# Mutating a helical minibinder against a fish galectin

The target was a galectin from Clupeocephala, a large group of bony fishes, and the starting design was a 67-residue minibinder with three helices. Nothing here was measured: all structures and outcomes are computed predictions.

Target sequence: MYRQATECEKELKEKEIELPKLRAEELTIPYKTVINGGLHPGKNIVISGVVNPSANRLTFNLRYRSGIAFHYNPRFDENVVVRNTNQMERWGPEERFGGLPFQRGQPFQVTISCNPHHYNVFVNGQQAHTYKHRYTQLNDIDILEITGDLQLTLVQA

Starting design: MSDENKELTEEELRIIARLVEEVVKKIKDPRLALQAIQSVGNMIKNGFSLEIILLQLAMFQDMAENQ

Backbone model:
Amino acid sequence: MYRQATECEKELKEKEIELPKLRAEELTIPYKTVINGGLHPGKNIVISGVVNPSANRLTFNLRYRSGIAFHYNPRFDENVVVRNTNQMERWGPEERFGGLPFQRGQPFQVTISCNPHHYNVFVNGQQAHTYKHRYTQLNDIDILEITGDLQLTLVQA
Amino acid sequence: MSDENKELTEEELRIIARLVEEVVKKIKDPRLALQAIQSVGNMIKNGFSLEIILLQLAMFQDMAENQ
């Protein structure tokens, strides 16, 4: 667990340093988990996994009760990441620019950083996309949902 | 990263460097090894905390052990 990783950092300073051991249990697709207390500026969500060799699409959703505040949708079949918001079952305009920083069959770590006015998405530590908040009640955004053509190795919501 | 006080200390950077070396030694695929090095470098440049950098390294270690 990633609380254990933080405590392991303390031990690394006092002893020889060892990396946290990842736990893959309960990380099956489709995956949903609670974001405790919802989002706030400064919150980071970390997702690691491996893209399936024949992947077409991955989906990372930050959900609230009546919609999807942030839909982050890598599409290998279109060579794009689609970003959008769904409010009351209606999609807004898609954002498609900025490239596809995922590769079939390859590992990835996505960090979604919640800032006061936008999300920053980093893939393997490099900034990939920004997305201005459309649904602004950040505390209401309390579900992380992951679906599509990938295997998960870590989720820290 | 926009979080306050995210600058890594000299000690933390030495820890990261040692761990990168240990993980990369285990990686058979040179493309994956380069990816590990590049991703940690990007994370340092972009102000990631030690905790998140260690998670990235743990991912690569897990991949290397299951190759």
């Amino acid at each position: 667990m990633y609380r254990q990783a933080t405590e392991c950092e303390k031990e690394l300073k006092e002893k020889e340093i060892e990396l946290p051991k990842l736990r893959a249990e309960e990380l099956t697709i489709p995956y949903k988990t609670v974001i405790n207390g919802g989002l706030h500026p400064g919150k980071n969500i970390v997702i690691s996994g491996v893209v399936n060799p024949s992947a077409n699409r991955l989906t990372f959703n930050l959900r609230y009760r009546s919609g999807i505040a942030f839909h982050y949708n890598p599409r290998f079949d279109e060579n794009v990441v689609v970003r959008n918001t769904n409010q009351m079952e209606r999609w807004g305009p898609e954002e498609r620019f900025g490239g596809l920083p995922f590769q079939r069959g390859q590992p990835f770590q996505v960090t979604i950083s919640c800032n006061p006015h936008h999300y920053n998405v980093f893939v393997n530590g490099q900034q990939a996309h920004t997305y201005k908040h459309r649904y602004t009640q950040l505390n209401d955004i309390d579900i992380l949902e992951i679906t599509g053509d990938l295997q998960l190795t870590l989720v820290q919501a | 990263m926009s979080d306050e006080n995210k600058e890594l200390t000299e000690e933390e950077l030495r820890i990261i460097a040692r761990l990168v070396e240990e993980v990369v030694k285990k990686i058979k695929d040179p493309r994956l090894a380069l990816q590990a090095i590049q991703s940690v470098g990007n994370m340092i440049k972009n102000g990631f905390s030690l905790e998140i950098i260690l998670l990235q390294l743990a991912m690569f270690q897990d991949m290397a052990e299951n190759q």

The binder's third helix made most of the contacts. Its Leu54, Leu57, Ala58 and Gln61 lay along a greasy target loop containing Ile17, Leu19, Pro20 and Leu22, helped by Ile15 and Leu19 from the binder's first helix. Its Ile52, Gln56, Met59 and Met63 rested on the target's strands, around Asn44, Val46 and Pro107 to Gln109. The second helix and the loop after it covered target Phe122 and the turn at Asn124 and Gly125.

Each design below was made from the best one so far, called the parent sequence, and replaced it only if predicted to bind better.

## 1. Met59 to Gln

Introducing Met59 to Gln was predicted to lower binding, and the mutation was dropped. Methionine had packed against target Pro107 and Phe108. Glutamine kept the Pro107 contact and hydrogen-bonded to the target backbone at Gly49 and Phe108, but binder Gln56 lost hydrogen bonds to target Gln109 and Asn124. The new bonds may not have repaid that loss and the cost of taking an amide out of water.

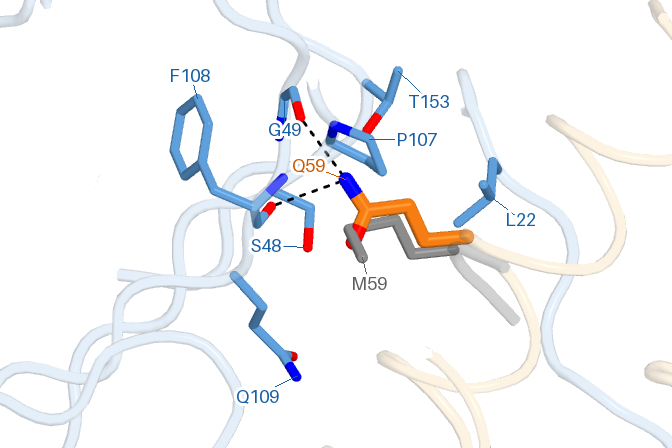
Met59 to Gln near target Gly49, Pro107 and Phe108, with the old side chain gray, the new one orange and target residues blue. Only one of the repeated predictions is pictured each time, with dashes for its possible hydrogen bonds; only those that persist from model to model count as bonds in the text.

## 2. Phe60 to Tyr

With Phe60 to Tyr, the predicted verdict was an improvement, and Tyr60 was carried forward. On the third helix, phenylalanine had only grazed target Pro107, while tyrosine grazed both Pro107 and Asn124. Its hydroxyl may suit the polar turn, though such light contacts leave the reason uncertain.

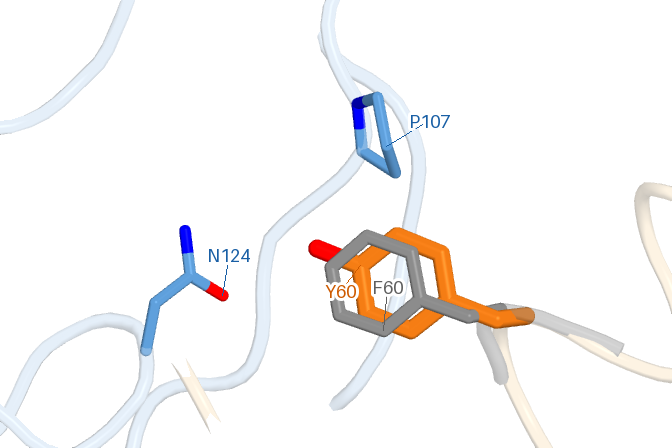
Phe60 to Tyr beside target Pro107 and Asn124.

## 3. Asn46 to His and Asp62 to Glu

Carrying Asn46 to His and Asp62 to Glu, the binder was predicted to bind far worse than the parent sequence. On the second helix, His46 still leaned on target Phe122 but lacked asparagine's hydrogen bond to the Gly125 backbone. On the third, Glu62 still touched target Leu22 but lacked aspartate's salt bridge with Arg23. Each mutation gave up a polar contact, so neither could be singled out, and both were discarded.

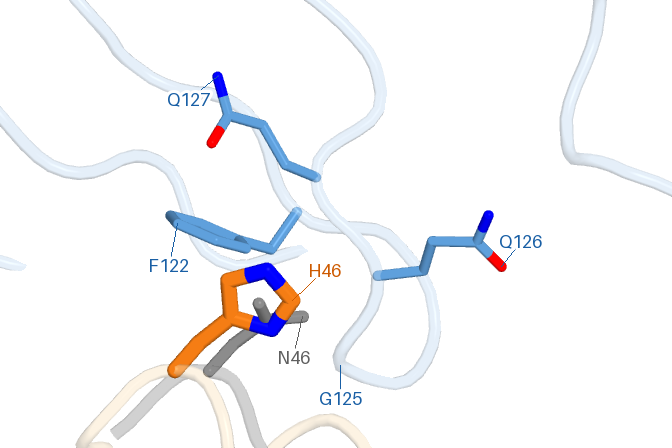
Asn46 to His near target Phe122, Gly125 and Gln127.

## 4. Met43 to Arg

Grafting Met43 to Arg onto the parent sequence greatly loosened its predicted grip. Methionine had reached from the second helix to target Gly125. The mutant could not be placed reliably, so its contacts are unknown. A flexible, nonpolar side chain may lie against this turn more easily than a charged one that needs water around it.

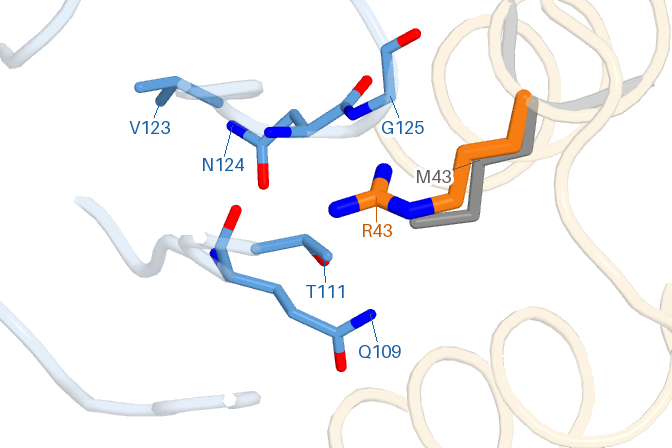
Met43 to Arg, laid onto the earlier design's pose, near target Thr111, Asn124 and Gly125.

## 5. Glu11 to Asn

The Glu11 to Asn design roughly matched the parent sequence in predicted binding and was not kept. Glutamate on the first helix had rested against target Lys13, whereas the shorter asparagine found no lasting partner. Binder Ile52 also lost touch with target Asn44. The Lys13 contact appeared to contribute little.

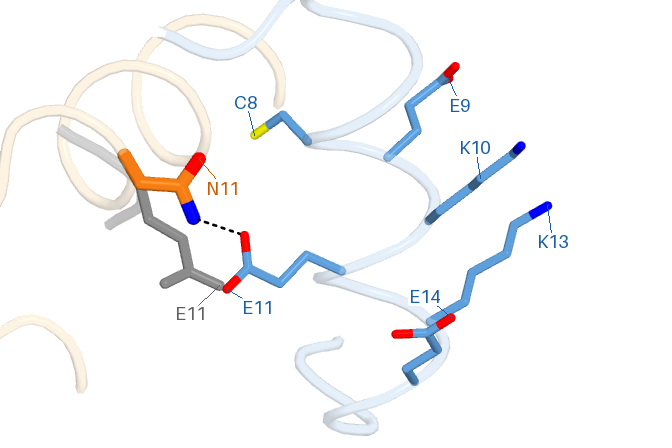
Glu11 to Asn near target Lys10, Lys13 and Glu14.

## 6. Met59 to Phe

Under Met59 to Phe, predicted affinity went up, and Phe59 joined Tyr60 in the parent sequence. Methionine had been touching target Ser48, Pro107 and Phe108, while the ring covered Pro107, Phe108, Gln109 and Asn124. A broad, rigid, nonpolar face plausibly fitted this patch better than either methionine or glutamine.

The binder also shifted. Its Leu32, Ser39 and Asn42 lost packing contacts, while Asp3, near its N-terminus, gained a salt bridge with target Lys43 and a backbone hydrogen bond to target Asn44.

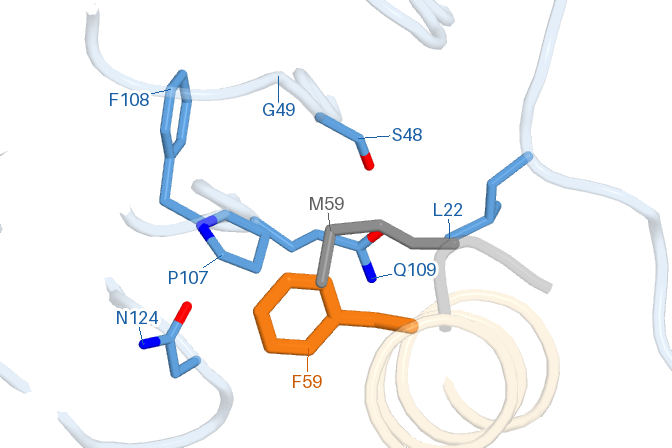
Met59 to Phe among target Pro107, Phe108, Gln109 and Asn124.

## 7. Ile52 to Val

Introducing Ile52 to Val left predicted binding essentially intact, and the parent sequence stayed as it was. Both residues packed against target Asn44 from early in the third helix, so isoleucine's extra carbon seemed dispensable. Binder Asp3 and Arg18 lost hydrogen bonds to the target at no evident cost.

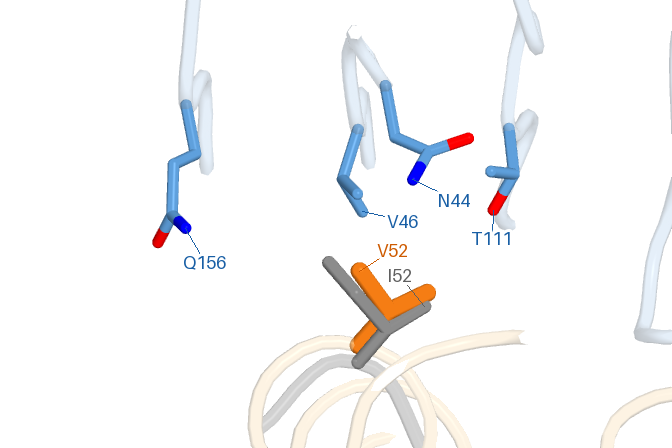
Ile52 to Val near target Asn44, Val46 and Thr111.

## 8. Glu7 to Pro

When Glu7 to Pro was introduced, the prediction was impaired binding. Neither residue made a stable target contact from this binder loop, but nearby Asp3 lost its hold on target Lys43 and a backbone hydrogen bond to Asn44. Proline restricts the backbone and may have redirected the loop, though no direct contact explains the decline.

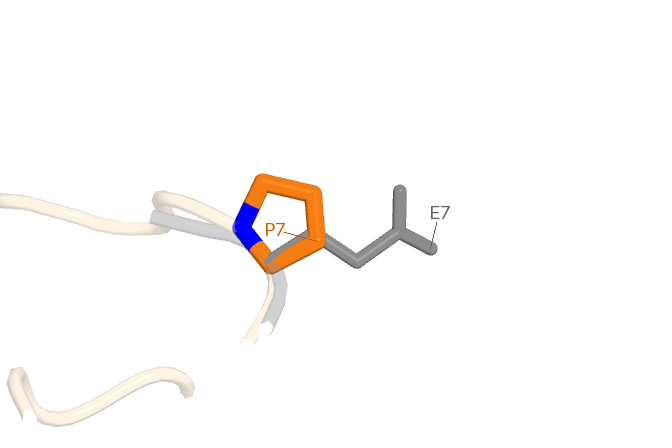
Glu7 to Pro, with the old binder laid onto the new pose and no target residue close enough to draw.

## 9. Asn42 to Ser and Ile52 to Arg

The design combining Asn42 to Ser and Ile52 to Arg underperformed the parent sequence in predicted binding, and neither mutation was retained. The binder took a different pose. On the second helix, position 42 traded a hydrogen bond to the target's Gly125 backbone for one to Asp142. Position 52 left target Asn44 for a salt bridge with Glu25 and a hydrogen bond to Thr33. Attractive as these contacts looked, they belonged to a less favorable arrangement overall.

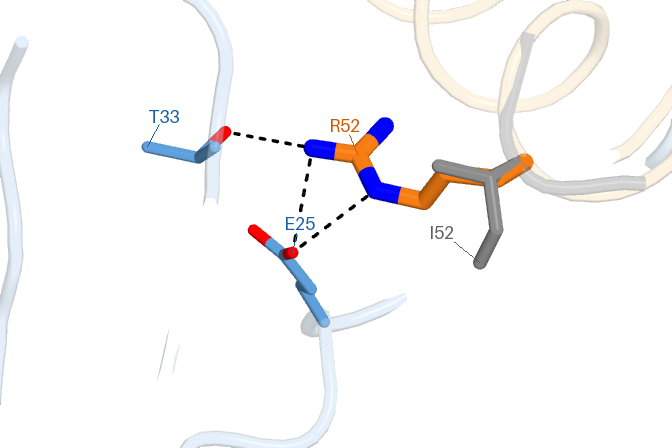
Ile52 to Arg near target Glu25 and Thr33, with the old binder laid onto the new pose.

## 10. Asn42 to Ser and Phe48 to Leu

Grafting Asn42 to Ser and Phe48 to Leu onto the parent sequence improved its predicted grip, and both were kept. Ser42 gave up the hydrogen bond to target Gly125 and only brushed that region. In the loop before the third helix, Phe48 had spanned target Asn44, Thr111, Ser113 and Phe122, but leucine packed against Phe122 alone.

Meanwhile, binder Glu4 gained a hydrogen bond to target His40, and binder Asn5 bonded to target Gly42 and Asn44, while Asp3 lost some contacts. The smaller leucine may have made room for the N-terminus, but neither mutation was tested alone. Since Ser42 was acceptable here, Arg52 became the likelier culprit in design 9.

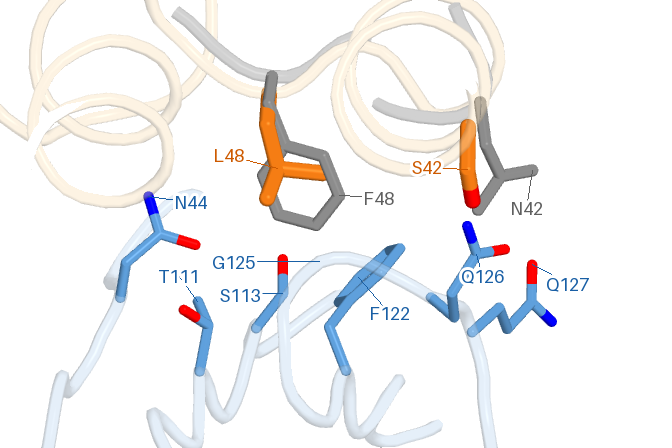
Phe48 to Leu and Asn42 to Ser near target Asn44, Ser113, Phe122 and Gly125.

## 11. Ile52 to Leu

The Ile52 to Leu design fell short of the parent sequence in predicted binding. Leucine kept the contact with target Asn44 and added Thr111, but binder Asp3 and Glu4 lost polar contacts. Valine had been tolerated in an earlier parent sequence, so this site may prefer side chains that branch close to the backbone, as valine and isoleucine do.

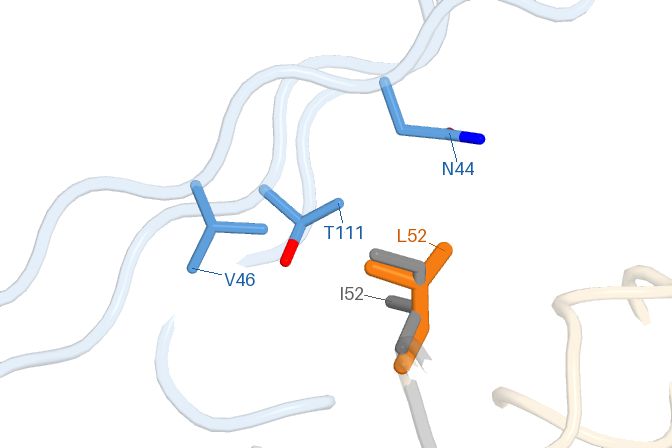
Ile52 to Leu beside target Asn44, Val46 and Thr111.

## 12. Tyr60 to Gln

Under Tyr60 to Gln, predicted affinity fell sharply. By now, tyrosine was packing against target Asn124 and hydrogen-bonding to its backbone, whereas glutamine hardly reached it. The pose shifted, and binder Met43 came away from target Gly125, although binder Glu11 gained a salt bridge with target Lys15. Together with design 2, this suggested that the site rewards both the ring's reach and its polar tip.

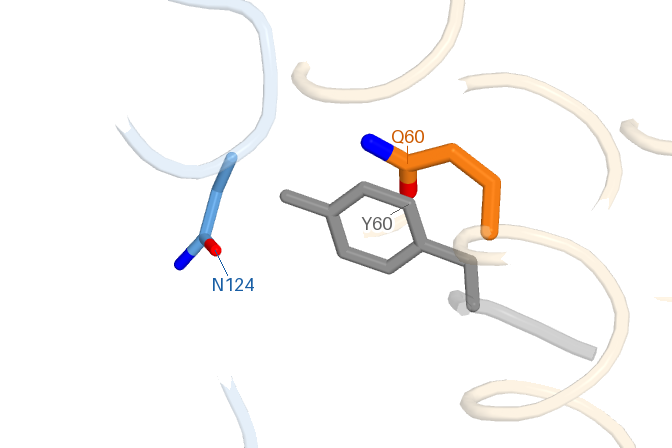
Tyr60 to Gln beside target Asn124.

## 13. Leu54 to Val

Introducing Leu54 to Val made little difference to predicted binding, so leucine stayed. This third-helix position swapped target Leu19 for Pro20, remaining on the same nonpolar loop. Binder Asp3, Glu4 and Asn5 all lost hydrogen bonds, a sign that the N-terminal contacts might matter less than they appeared to.

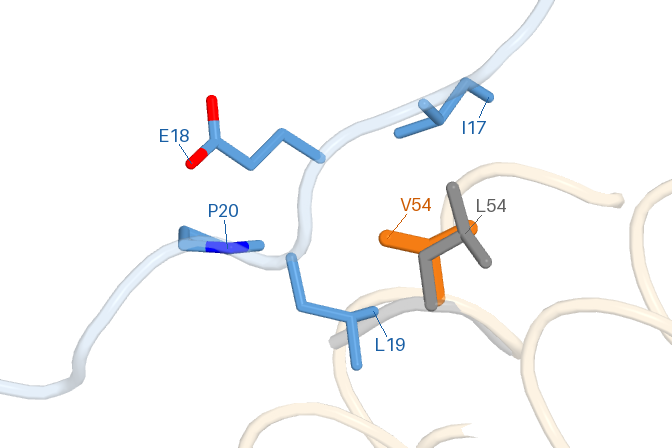
Leu54 to Val near target Ile17, Leu19 and Pro20.

## 14. Leu57 to Asp

With Leu57 to Asp, the predicted verdict was severe impairment. Leucine in the middle of the third helix had packed against target Leu19, and the mutant yielded no trustworthy pose. A short, charged side chain is a poor partner for a greasy surface, and aspartate may also have weakened the helix.

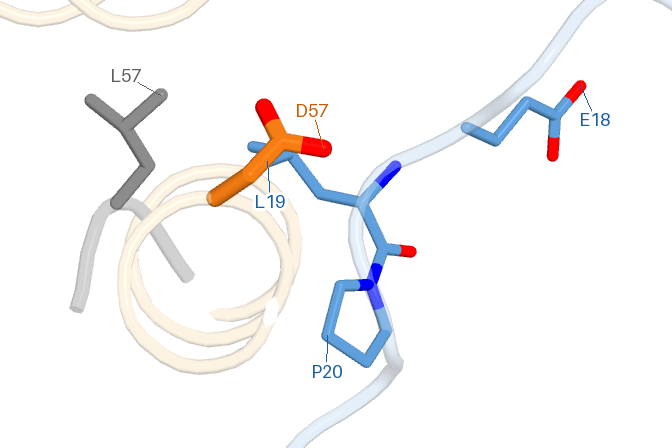
Leu57 to Asp, laid onto the earlier design's pose, near target Glu18, Leu19 and Pro20.

## 15. Asn5 to Glu

Carrying Asn5 to Glu, the binder was expected to bind much like the parent sequence, which was retained. Asparagine had hydrogen-bonded to target Gly42, Asn44 and Ser113, while glutamate held no consistent contact. Binder Asp3 and Glu4 lost bonds too. The N-terminal network thus seemed dispensable, making it a doubtful explanation for designs 8, 10 and 11.

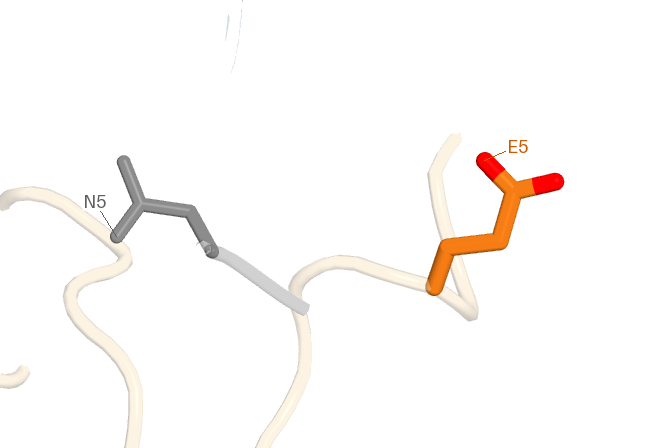
Asn5 to Glu, with the old binder laid onto the new pose and no target residue near enough to show.

## 16. Ser39 to Asn

Grafting Ser39 to Asn onto the parent sequence left its modelled grip about the same, and the mutation was not adopted. Serine on the second helix had touched target Gly125. Asparagine kept that contact, reached Gln126 and hydrogen-bonded to the Asn124 backbone. The new bond may simply have replaced one with water.

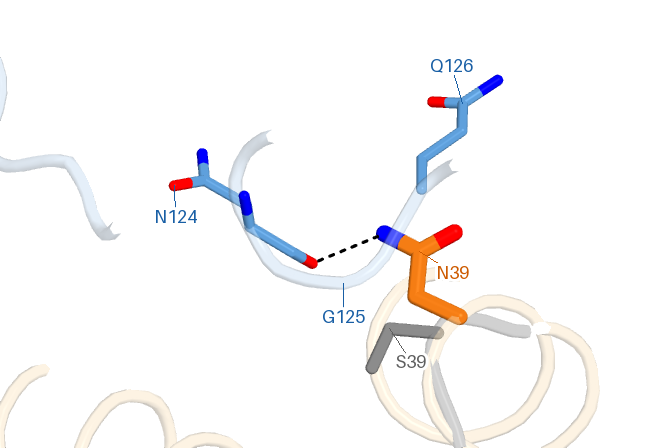
Ser39 to Asn beside target Asn124, Gly125 and Gln126.

## 17. Asp62 to Phe

The Asp62 to Phe design came out about level with the parent sequence in predicted binding and was set aside. Aspartate had only skimmed target Leu22, while phenylalanine packed against Leu22 and Thr153. The binder shifted, gaining contacts along its second helix and losing some at its N-terminus. Position 62 apparently needed no negative charge in this setting.

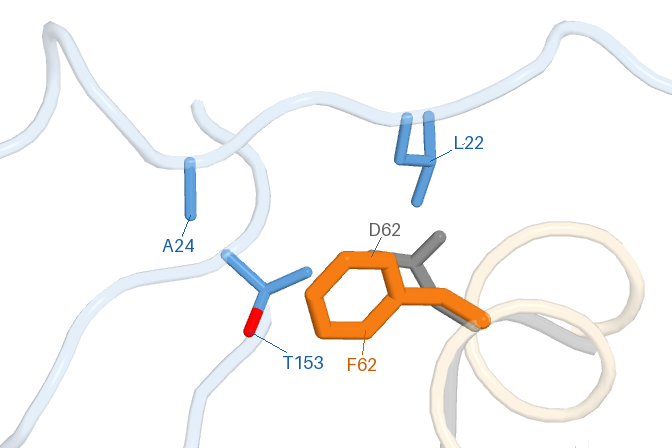
Asp62 to Phe near target Leu22, Ala24 and Thr153, with the old binder laid onto the new pose.

## 18. Phe59 to Met

Under Phe59 to Met, predicted affinity dropped steeply, so phenylalanine stayed. The ring had touched target Leu22, Pro107, Phe108, Gln109 and Asn124, of which methionine kept only Pro107 and Phe108. The pose shifted, and new contacts from binder Ser42, Ile52 and Gln56 did not compensate. This reversal of design 6 supported the value of the ring's broad coverage.

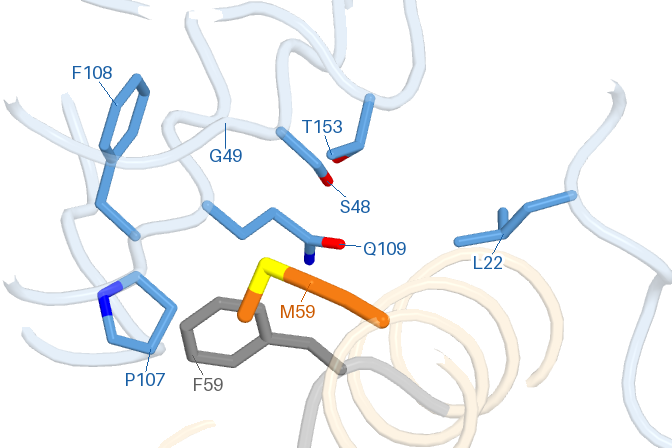
Phe59 to Met among target Leu22, Pro107, Phe108 and Gln109.

## What this galectin wants from a binder

The best sequence was design 10, predicted to bind far better than the start and modelled with a confident interface. It carried Asn42 to Ser, Phe48 to Leu, Met59 to Phe and Phe60 to Tyr.

Final design: MSDENKELTEEELRIIARLVEEVVKKIKDPRLALQAIQSVGSMIKNGLSLEIILLQLAFYQDMAENQ

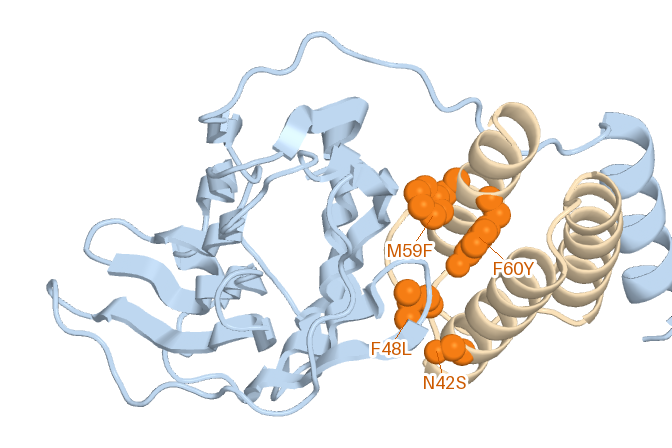
The final complex, with the target pale blue, the binder pale orange and side chains that differ from the start as orange spheres.

The predictions favor neighboring aromatic residues on the binder's third helix: Phe59 spread over target Pro107 to Gln109, and Tyr60 reaching the backbone of target Asn124. They also favor nonpolar cover for the target's Leu19 and Pro20, with leucine at binder position 57 and leucine or valine at 54. Position 52, against target Asn44, suits isoleucine or valine.

Around target Phe122 and Gly125, the favored binder residues are Met43, Asn46 and the pair Ser42 and Leu48, though only Met43 was tested on its own. Binder positions 5, 11 and 39 tolerated the changes tried, as 62 tolerated phenylalanine, and extra contacts did not by themselves improve predicted binding.

The predictions argue against charge at binder positions 43 and 57, giving up either ring at 59 or 60, proline at 7, and leucine or probably arginine at 52.